Scientist: The binder covers a surface where a helix, strands and several loops meet, mixing aromatic and charged side chains. The target is an ATP-dependent DNA ligase family profile domain-containing protein from Nocardia, and the design is a 70-residue minibinder.

Target sequence: MLAIGGVPPDEPGWAVEMKWDGVRIIAVCTAGECALYSRSGNQVGDSYPELVMALKALAGKRSLILDGEIVAPEADGAPSFGRLQRRMHVARPTGQLIGEVPVRLFAFDVLTLDDRDTMRETYLIRREILTELAFATPLSAPPHWLDTDAEKLLEVAREHRLEGIVSKRADSVYLPGRRSPAWIKTPFRLNTEVVVAGWTFRAELQRMHERQI

Starting binder: MRRRSSSSSSSDDEVLAELEFALIRLFREYMKALFSGDDGSERAARKLDRALKLYERYKRRKRRRRRRKS

Folding the sequences together gives this model.
Amino acid sequence: MLAIGGVPPDEPGWAVEMKWDGVRIIAVCTAGECALYSRSGNQVGDSYPELVMALKALAGKRSLILDGEIVAPEADGAPSFGRLQRRMHVARPTGQLIGEVPVRLFAFDVLTLDDRDTMRETYLIRREILTELAFATPLSAPPHWLDTDAEKLLEVAREHRLEGIVSKRADSVYLPGRRSPAWIKTPFRLNTEVVVAGWTFRAELQRMHERQI
Amino acid sequence: MRRRSSSSSSSDDEVLAELEFALIRLFREYMKALFSGDDGSERAARKLDRALKLYERYKRRKRRRRRRKS
Repeated sequence: MLAIGGVPPDEPGWAVEMKWDGVRIIAVCTAGECALYSRSGNQVGDSYPELVMALKALAGKRSLILDGEIVAPEADGAPSFGRLQRRMHVARPTGQLIGEVPVRLFAFDVLTLDDRDTMRETYLIRREILTELAFATPLSAPPHWLDTDAEKLLEVAREHRLEGIVSKRADSVYLPGRRSPAWIKTPFRLNTEVVVAGWTFRAELQRMHERQI
Repeated sequence: MRRRSSSSSSSDDEVLAELEFALIRLFREYMKALFSGDDGSERAARKLDRALKLYERYKRRKRRRRRRKS
């Protein structure tokens, strides 16, 4: 499911997630095998053998489809797309490269778990199913906050150099391959500069300064 | 107690400002714990959730006071 751009909703029934800066993937596990697919549909699992191994251990023989983001953290835990690029196009990386550029899969949605029709379940139920999976490093389910101050969370995301936030309607179903108004992304960084009404960067890096006008 | 020279600030405004700094710090603690994969991520997430709820409560109080004036 694809988000539309917009201002965070200021009404009940919405959850907020952080928008992690990495690459979007679909993880597909069935019959003891796991594959990772990029947004364009290419298999990319050869570049992330540690993630494939962790997904196999998690899924076992179960059928499991996850929607998530692969990120490469810096020393302070913040994701870095520049670091991730060192892994993205390297098939069967050496143990040295894996150690130099560790990656994580942040699973934020579940499309299939065996005979559960999880795409027809609400967002909140799908988040409960993610919790039941009990992820372990290098896999995790990042947090979500229902009926929260989205503007404040966007400021927190900015201070930690995340890409922004995503607002998700709590009662929404998952629509594979579709843009949906049930997911609203509020990015604050496009390459080197982001303009979002009422938000600005304050750190010493290249930032726009809007709210002091 | 010492007052800031900034004008219309109240104790609610000072509490909100302190909670904003706490949210930034607690989220960093959460990210570090999440990437390391230790049990600290659950504790950090609970601290962050509590701080966010407290911030929202104080902010909601401030909005209600403004509406009563109209």

Colleague: The structures and binding effects here, however plausible, are all computed rather than measured. The binder's first helix runs past target K152, H160, W20 and F106, while its second lies against target W145, T148 and D149. Each variant is compared with the reference, the best design so far.

Scientist: What's the binding outcome of F35→A with E56→D?

Colleague: A predicted improvement, so both mutations enter the reference. In the first helix, alanine keeps the contact with target P73 and the backbone hydrogen bond to R104, but gives up the ring's packing against V71, G77, R104 and F106. In the second, aspartate still hydrogen-bonds to target T148 and the D149 backbone, though near D149's like charge. These contacts don't explain the gain.

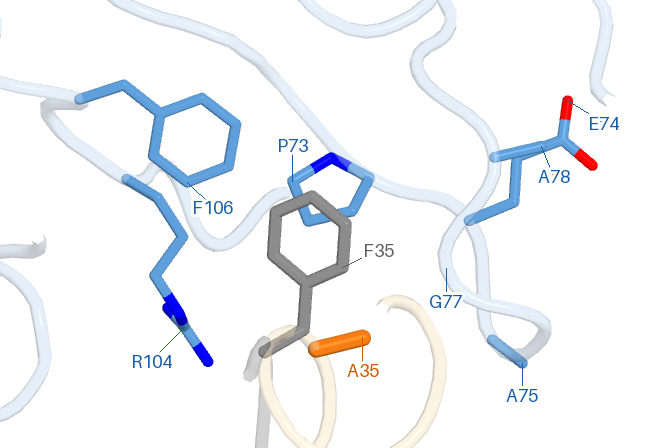
Binder F35→A, with the old side chain gray, the new one orange, and target residues including P73, R104 and F106 blue. Here and below, any dashes link polar atoms that lie close in one sampled model; a bond that most other predictions lack is treated as absent in the text.

Scientist: Would K32→H, D49→M, L52→F and Y55→R hurt how this binder sticks?

Colleague: Yes, they're predicted to hurt badly, and the reference stays. M49 settles against target P143, H144 and W145, and R55 adds a salt bridge to target D149. But H32 only grazes target D76, F52 loses target T148, and binder L23, R28 and A35 lose packing. The second helix may gain contacts at the expense of the first.

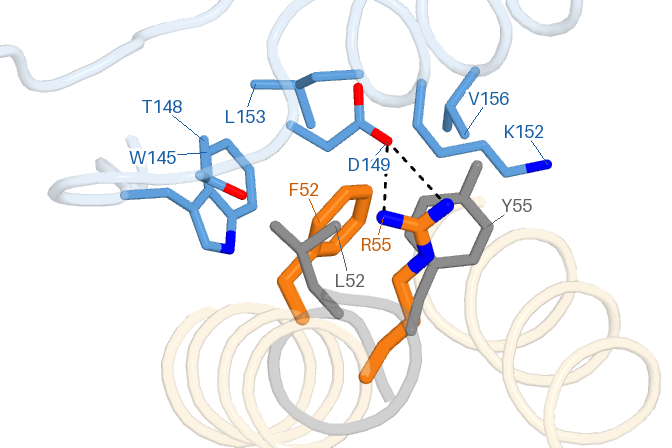
Binder L52→F and Y55→R near target W145, T148, D149 and K152.

Scientist: Are E20→R, A35→Q, D49→Q and K59→L bad news for binding?

Colleague: Yes, predicted binding suffers greatly, so none is kept. No reliable bound arrangement emerges. Binder E20 and K59 form salt bridges with target K152 and D149 in the reference, so reversing one charge and removing the other may contribute.

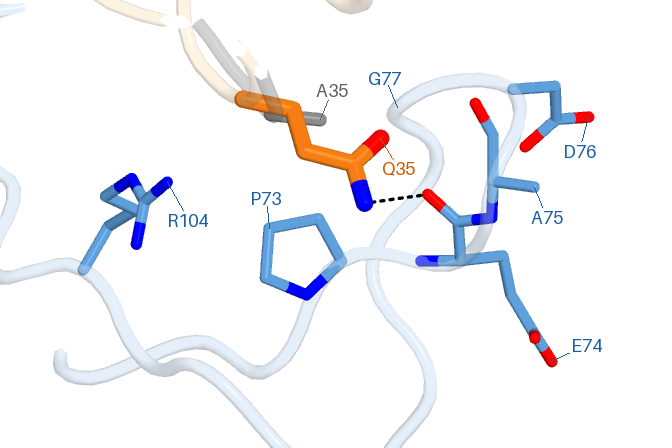
Binder A35→Q beside target P73 through G77 and R104.

Scientist: If F27→M were adopted, would it be worth keeping?

Colleague: Yes, predicted binding improves, and it joins the reference. Methionine in the first helix keeps the ring's contacts with target M18, W20, V156 and H160. It lets go of target L162, which binder M31 now reaches, along with target A78. A flexible, nonpolar chain probably lets its neighbour fit this patch better.

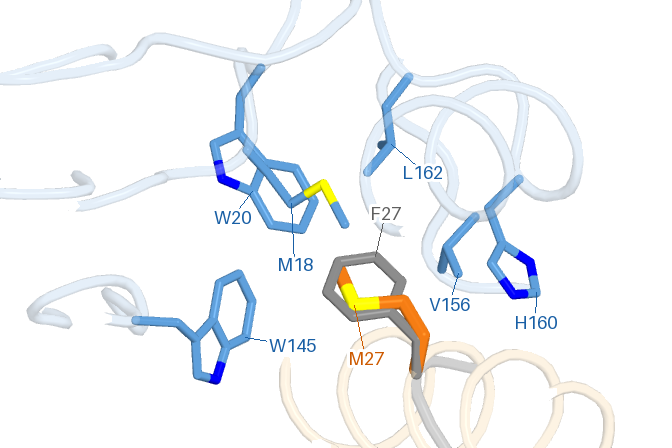
Binder F27→M among target M18, W20, V156, H160 and L162.

Scientist: What's the likely effect of L48→V?

Colleague: A large predicted loss, so leucine stays. Both side chains rest against target W145 from the second helix, so the contacts alone don't explain it. Valine is shorter and less suited to helices, and may cover the tryptophan less well.

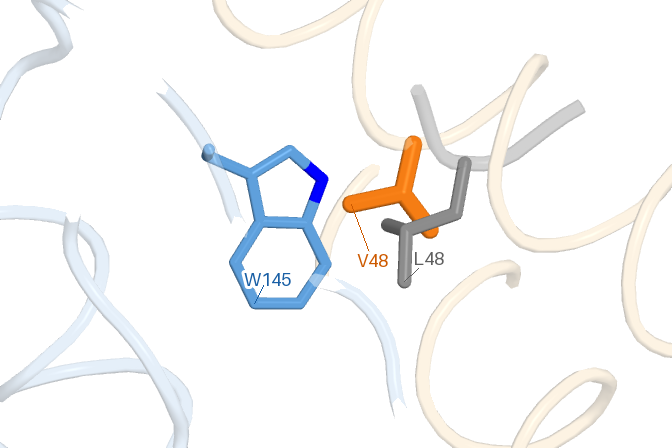
Binder L48→V beside target W145.

Scientist: What comes of G37→S, E42→Q, L52→F and R60→Y?

Colleague: A steep reduction in predicted binding, leaving the reference unchanged. Binder position 37, in the connecting loop, and position 42 remain marginal, while Y60 has no lasting contact. F52 keeps target W145 and L153 but again loses T148, so the ring may fit poorly. New backbone hydrogen bonds from binder S36 and D38 to target R104 and T137 don't compensate.

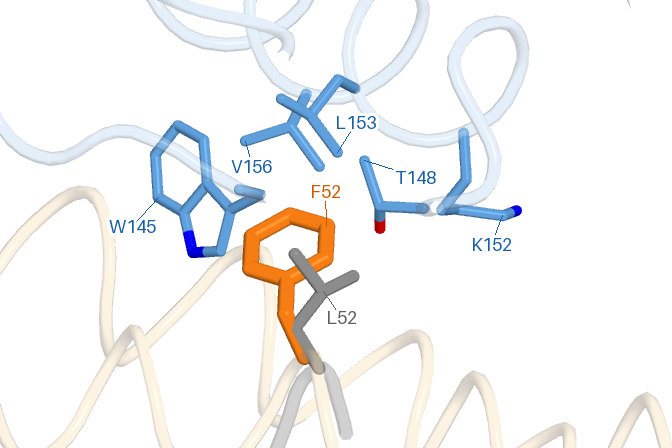
Binder L52→F near target W145, T148 and L153.

Scientist: Would D56→E with K59→R weaken binding?

Colleague: Yes, it's predicted to weaken sharply, and neither is kept. E56 makes the same hydrogen bonds to target T148 and D149, while R59 retains the salt bridge to D149 and adds packing. No lost contact accounts for this, though longer side chains might sit awkwardly against that loop.

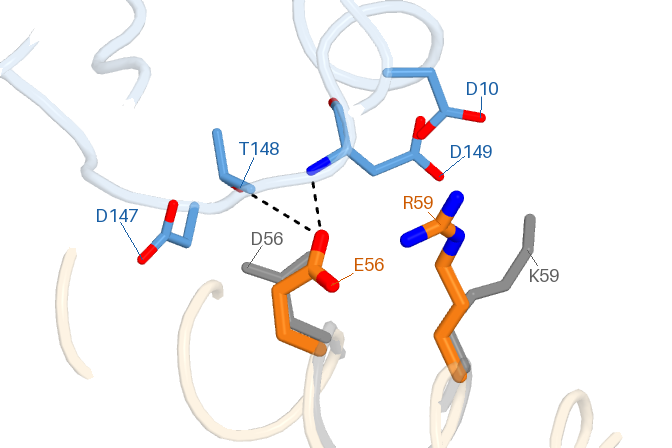
Binder D56→E and K59→R near target D147, T148 and D149.

Scientist: Is A45→V with K59→W bad news?

Colleague: Yes, modelled binding suffers heavily, so the reference holds. V45, like alanine, only brushes target P143. W59 lies against target D149 but cannot replace lysine's salt bridge, and binder L52 loses target T148. Losing that charge pair is a plausible cause, even though binder R63 finds another with target D10.

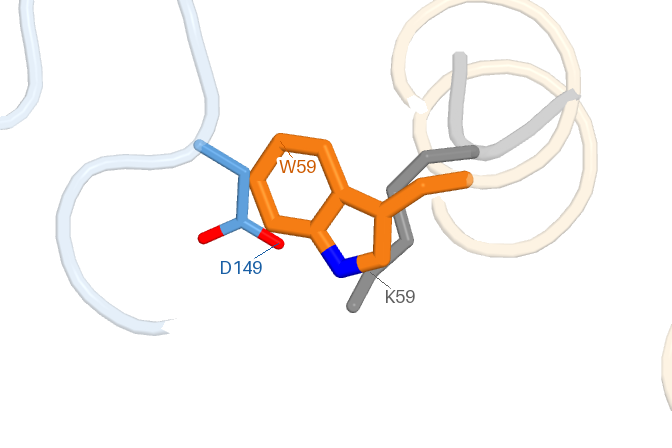
Binder K59→W beside target D149.

Scientist: Would R28→N with A45→V be worth keeping?

Colleague: No, predicted binding declines greatly. From the first helix, R28 forms a salt bridge with target D76 and hydrogen-bonds to its backbone and to target H160. The shorter, neutral asparagine retains only packing against H160. V45 now rests on target P143, but the lost polar contacts probably matter more, although the mutations aren't separated.

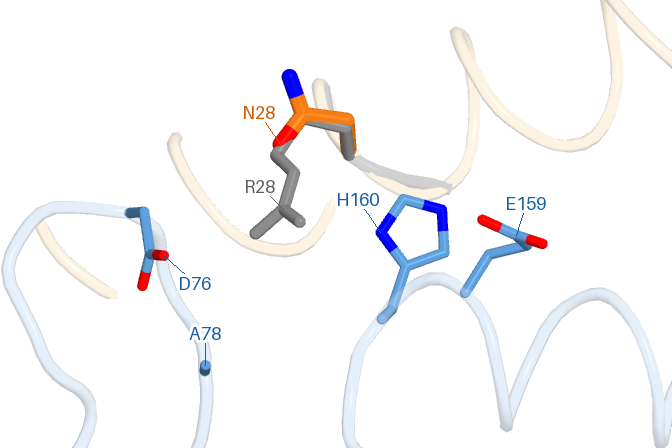
Binder R28→N near target D76 and H160.

Scientist: What's the likely effect of E20→I with M31→A?

Colleague: A large expected loss, with no dependable placement on the target, so both are dropped. Isoleucine cannot pair with target K152 as glutamate does. Alanine is probably too small to fill M31's place among target W20, G77, A78, H160 and L162. Either could be responsible.

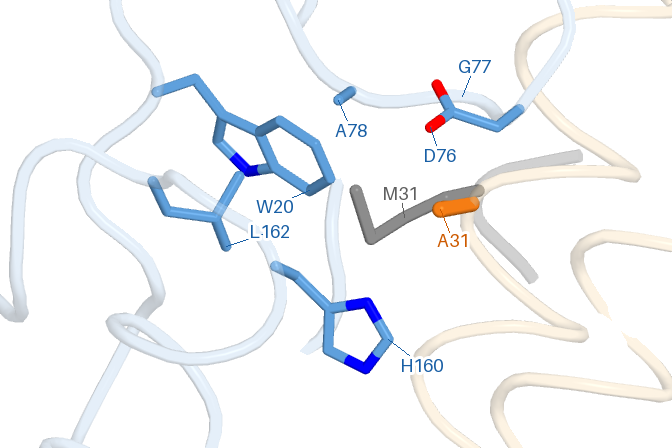
Binder M31→A among target W20, A78, H160 and L162.

Scientist: What's the binding outcome of S70→Q?

Colleague: No meaningful predicted shift, so serine stays. This is the binder's tail end, where neither side chain holds a steady contact with the target.

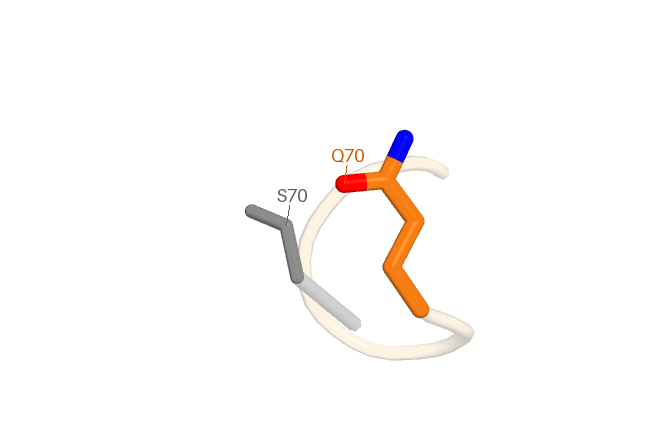
Binder S70→Q, with no target residue close enough to draw.

Scientist: Would E20→Q, L48→Y, D56→E and K59→N hurt?

Colleague: Yes, they're predicted to hurt severely, and none carries forward. The bound structure is too uncertain to read new contacts from. The mutations remove the charges that pair with target K152 and D149, and enlarge the side chains facing target W145 and T148, any of which might contribute.

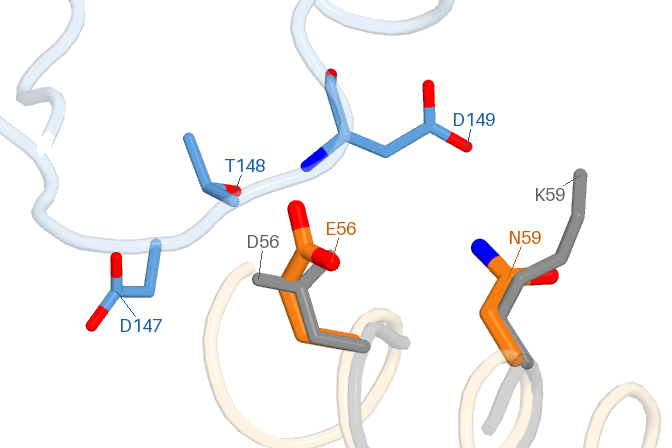
Binder D56→E and K59→N, laid onto the reference's pose, near target D147, T148 and D149.

Scientist: Is E20→T alone bad news?

Colleague: No, the prediction is neutral, and the reference stays. Threonine still lies against target K152, replacing the salt bridge with a hydrogen bond, while binder M31 loses target L162. A negative charge therefore seems dispensable here when a hydroxyl can meet the lysine.

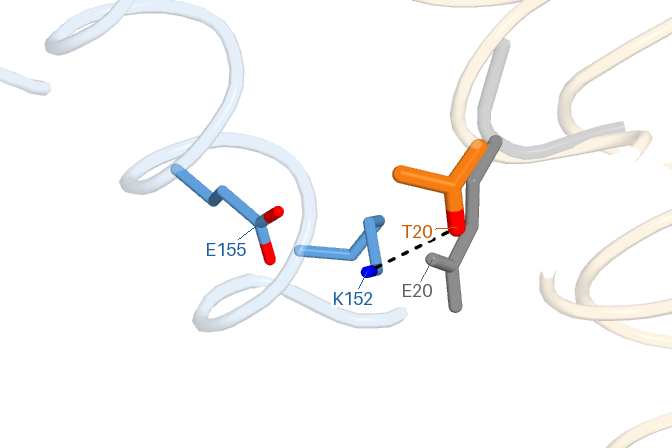
Binder E20→T beside target K152 and E155.

Scientist: If M1→D, E20→T, A45→E and D49→T were adopted together, would they be worth keeping?

Colleague: Yes, predicted binding improves, and this variant becomes the reference. T49 packs against and hydrogen-bonds to target W145, which aspartate hardly reaches, and E45 rests on target P143, which alanine only skims. T20 again hydrogen-bonds to target K152, while binder Y30 loses target W20. Since position 1 has no steady contact either way and E20→T alone is neutral, the second-helix mutations are the likeliest contributors, though neither is isolated.

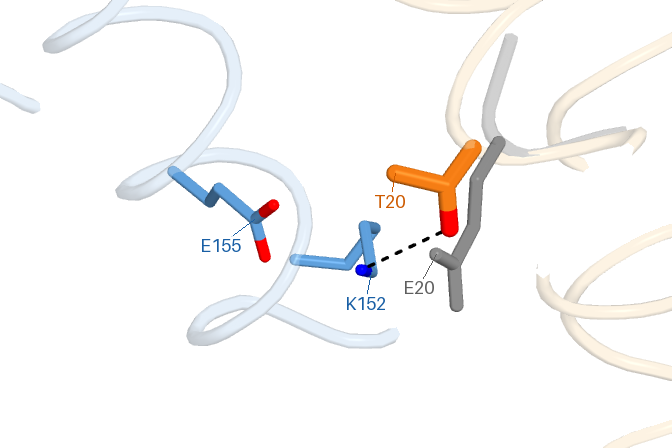
Binder E20→T near target K152 and E155.

Scientist: What's the likely effect of L23→I, I24→F, M27→F and K32→R?

Colleague: A predicted loss, so the reference stands. F24 adds packing against target E155 and V156, F27 regains target L162, and R32 stays against target D76. However, I23 slips back from target K152, binder R28 loses its packing on target D76 and hydrogen bond to H160, and binder L52 loses target T148. Extra bulk on the first helix may displace useful contacts.

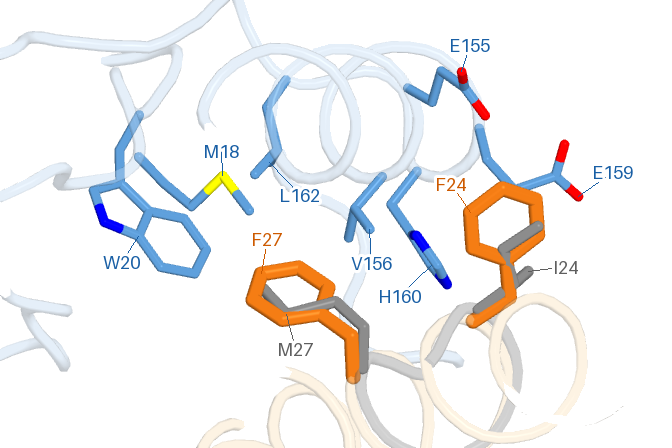
Binder M27→F and I24→F near target W20, E155, V156, H160 and L162.

Scientist: What's the binding outcome of Y30→L, L48→D, L52→F and R63→L?

Colleague: A large predicted reduction, so none is adopted, and the binder can't be placed reliably. In the reference, binder Y30 rests on target P143, binder L48 and L52 cover target W145, and binder R63 has no lasting contact. A charged aspartate probably suits the tryptophan's ring poorly, and F52 may again fit awkwardly, but no single mutation can be blamed.

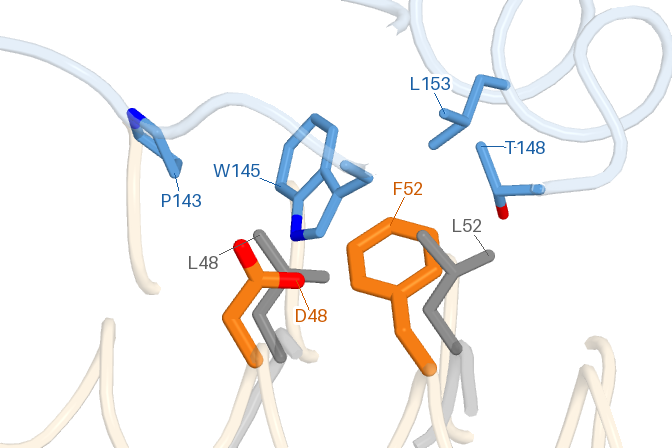
Binder L52→F and L48→D, laid onto the reference's pose, near target P143, W145, T148 and L153.

Scientist: Which design is best overall?

Colleague: The one carrying M1→D, E20→T, F27→M, F35→A, A45→E, D49→T and E56→D. It is predicted to bind far better than the start, with a confidently modelled interface.

Final binder: DRRRSSSSSSSDDEVLAELTFALIRLMREYMKALASGDDGSERAERKLTRALKLYDRYKRRKRRRRRRKS

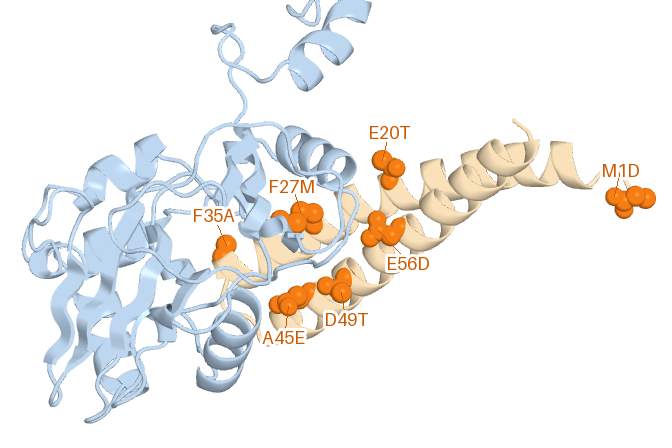
The final complex, with the target pale blue, the binder pale orange, and side chains that differ from the start as orange spheres.

Scientist: So what does this target want from a binder?

Colleague: On the first helix, the predictions favor flexible, nonpolar methionines at 27 and 31 against target W20 and H160, and arginine at 28 linking target D76 and H160. Position 20 accepts glutamate or threonine as a partner for target K152, and alanine suffices at 35, where the backbone bonds to target R104.

On the second helix, they favor leucines at 48 and 52 and threonine at 49 around target W145, with glutamate at 45 against target P143. Aspartate at 56 and lysine at 59 suit the target's T148 and D149 loop.

The clearest thing to avoid is valine at 48, and phenylalanine at 27 fares worse than methionine. Phenylalanine at 52, shorter side chains at 28 or 31, and replacements for lysine at 59 appear only in losing variants, but always with other mutations, so those warnings are less certain.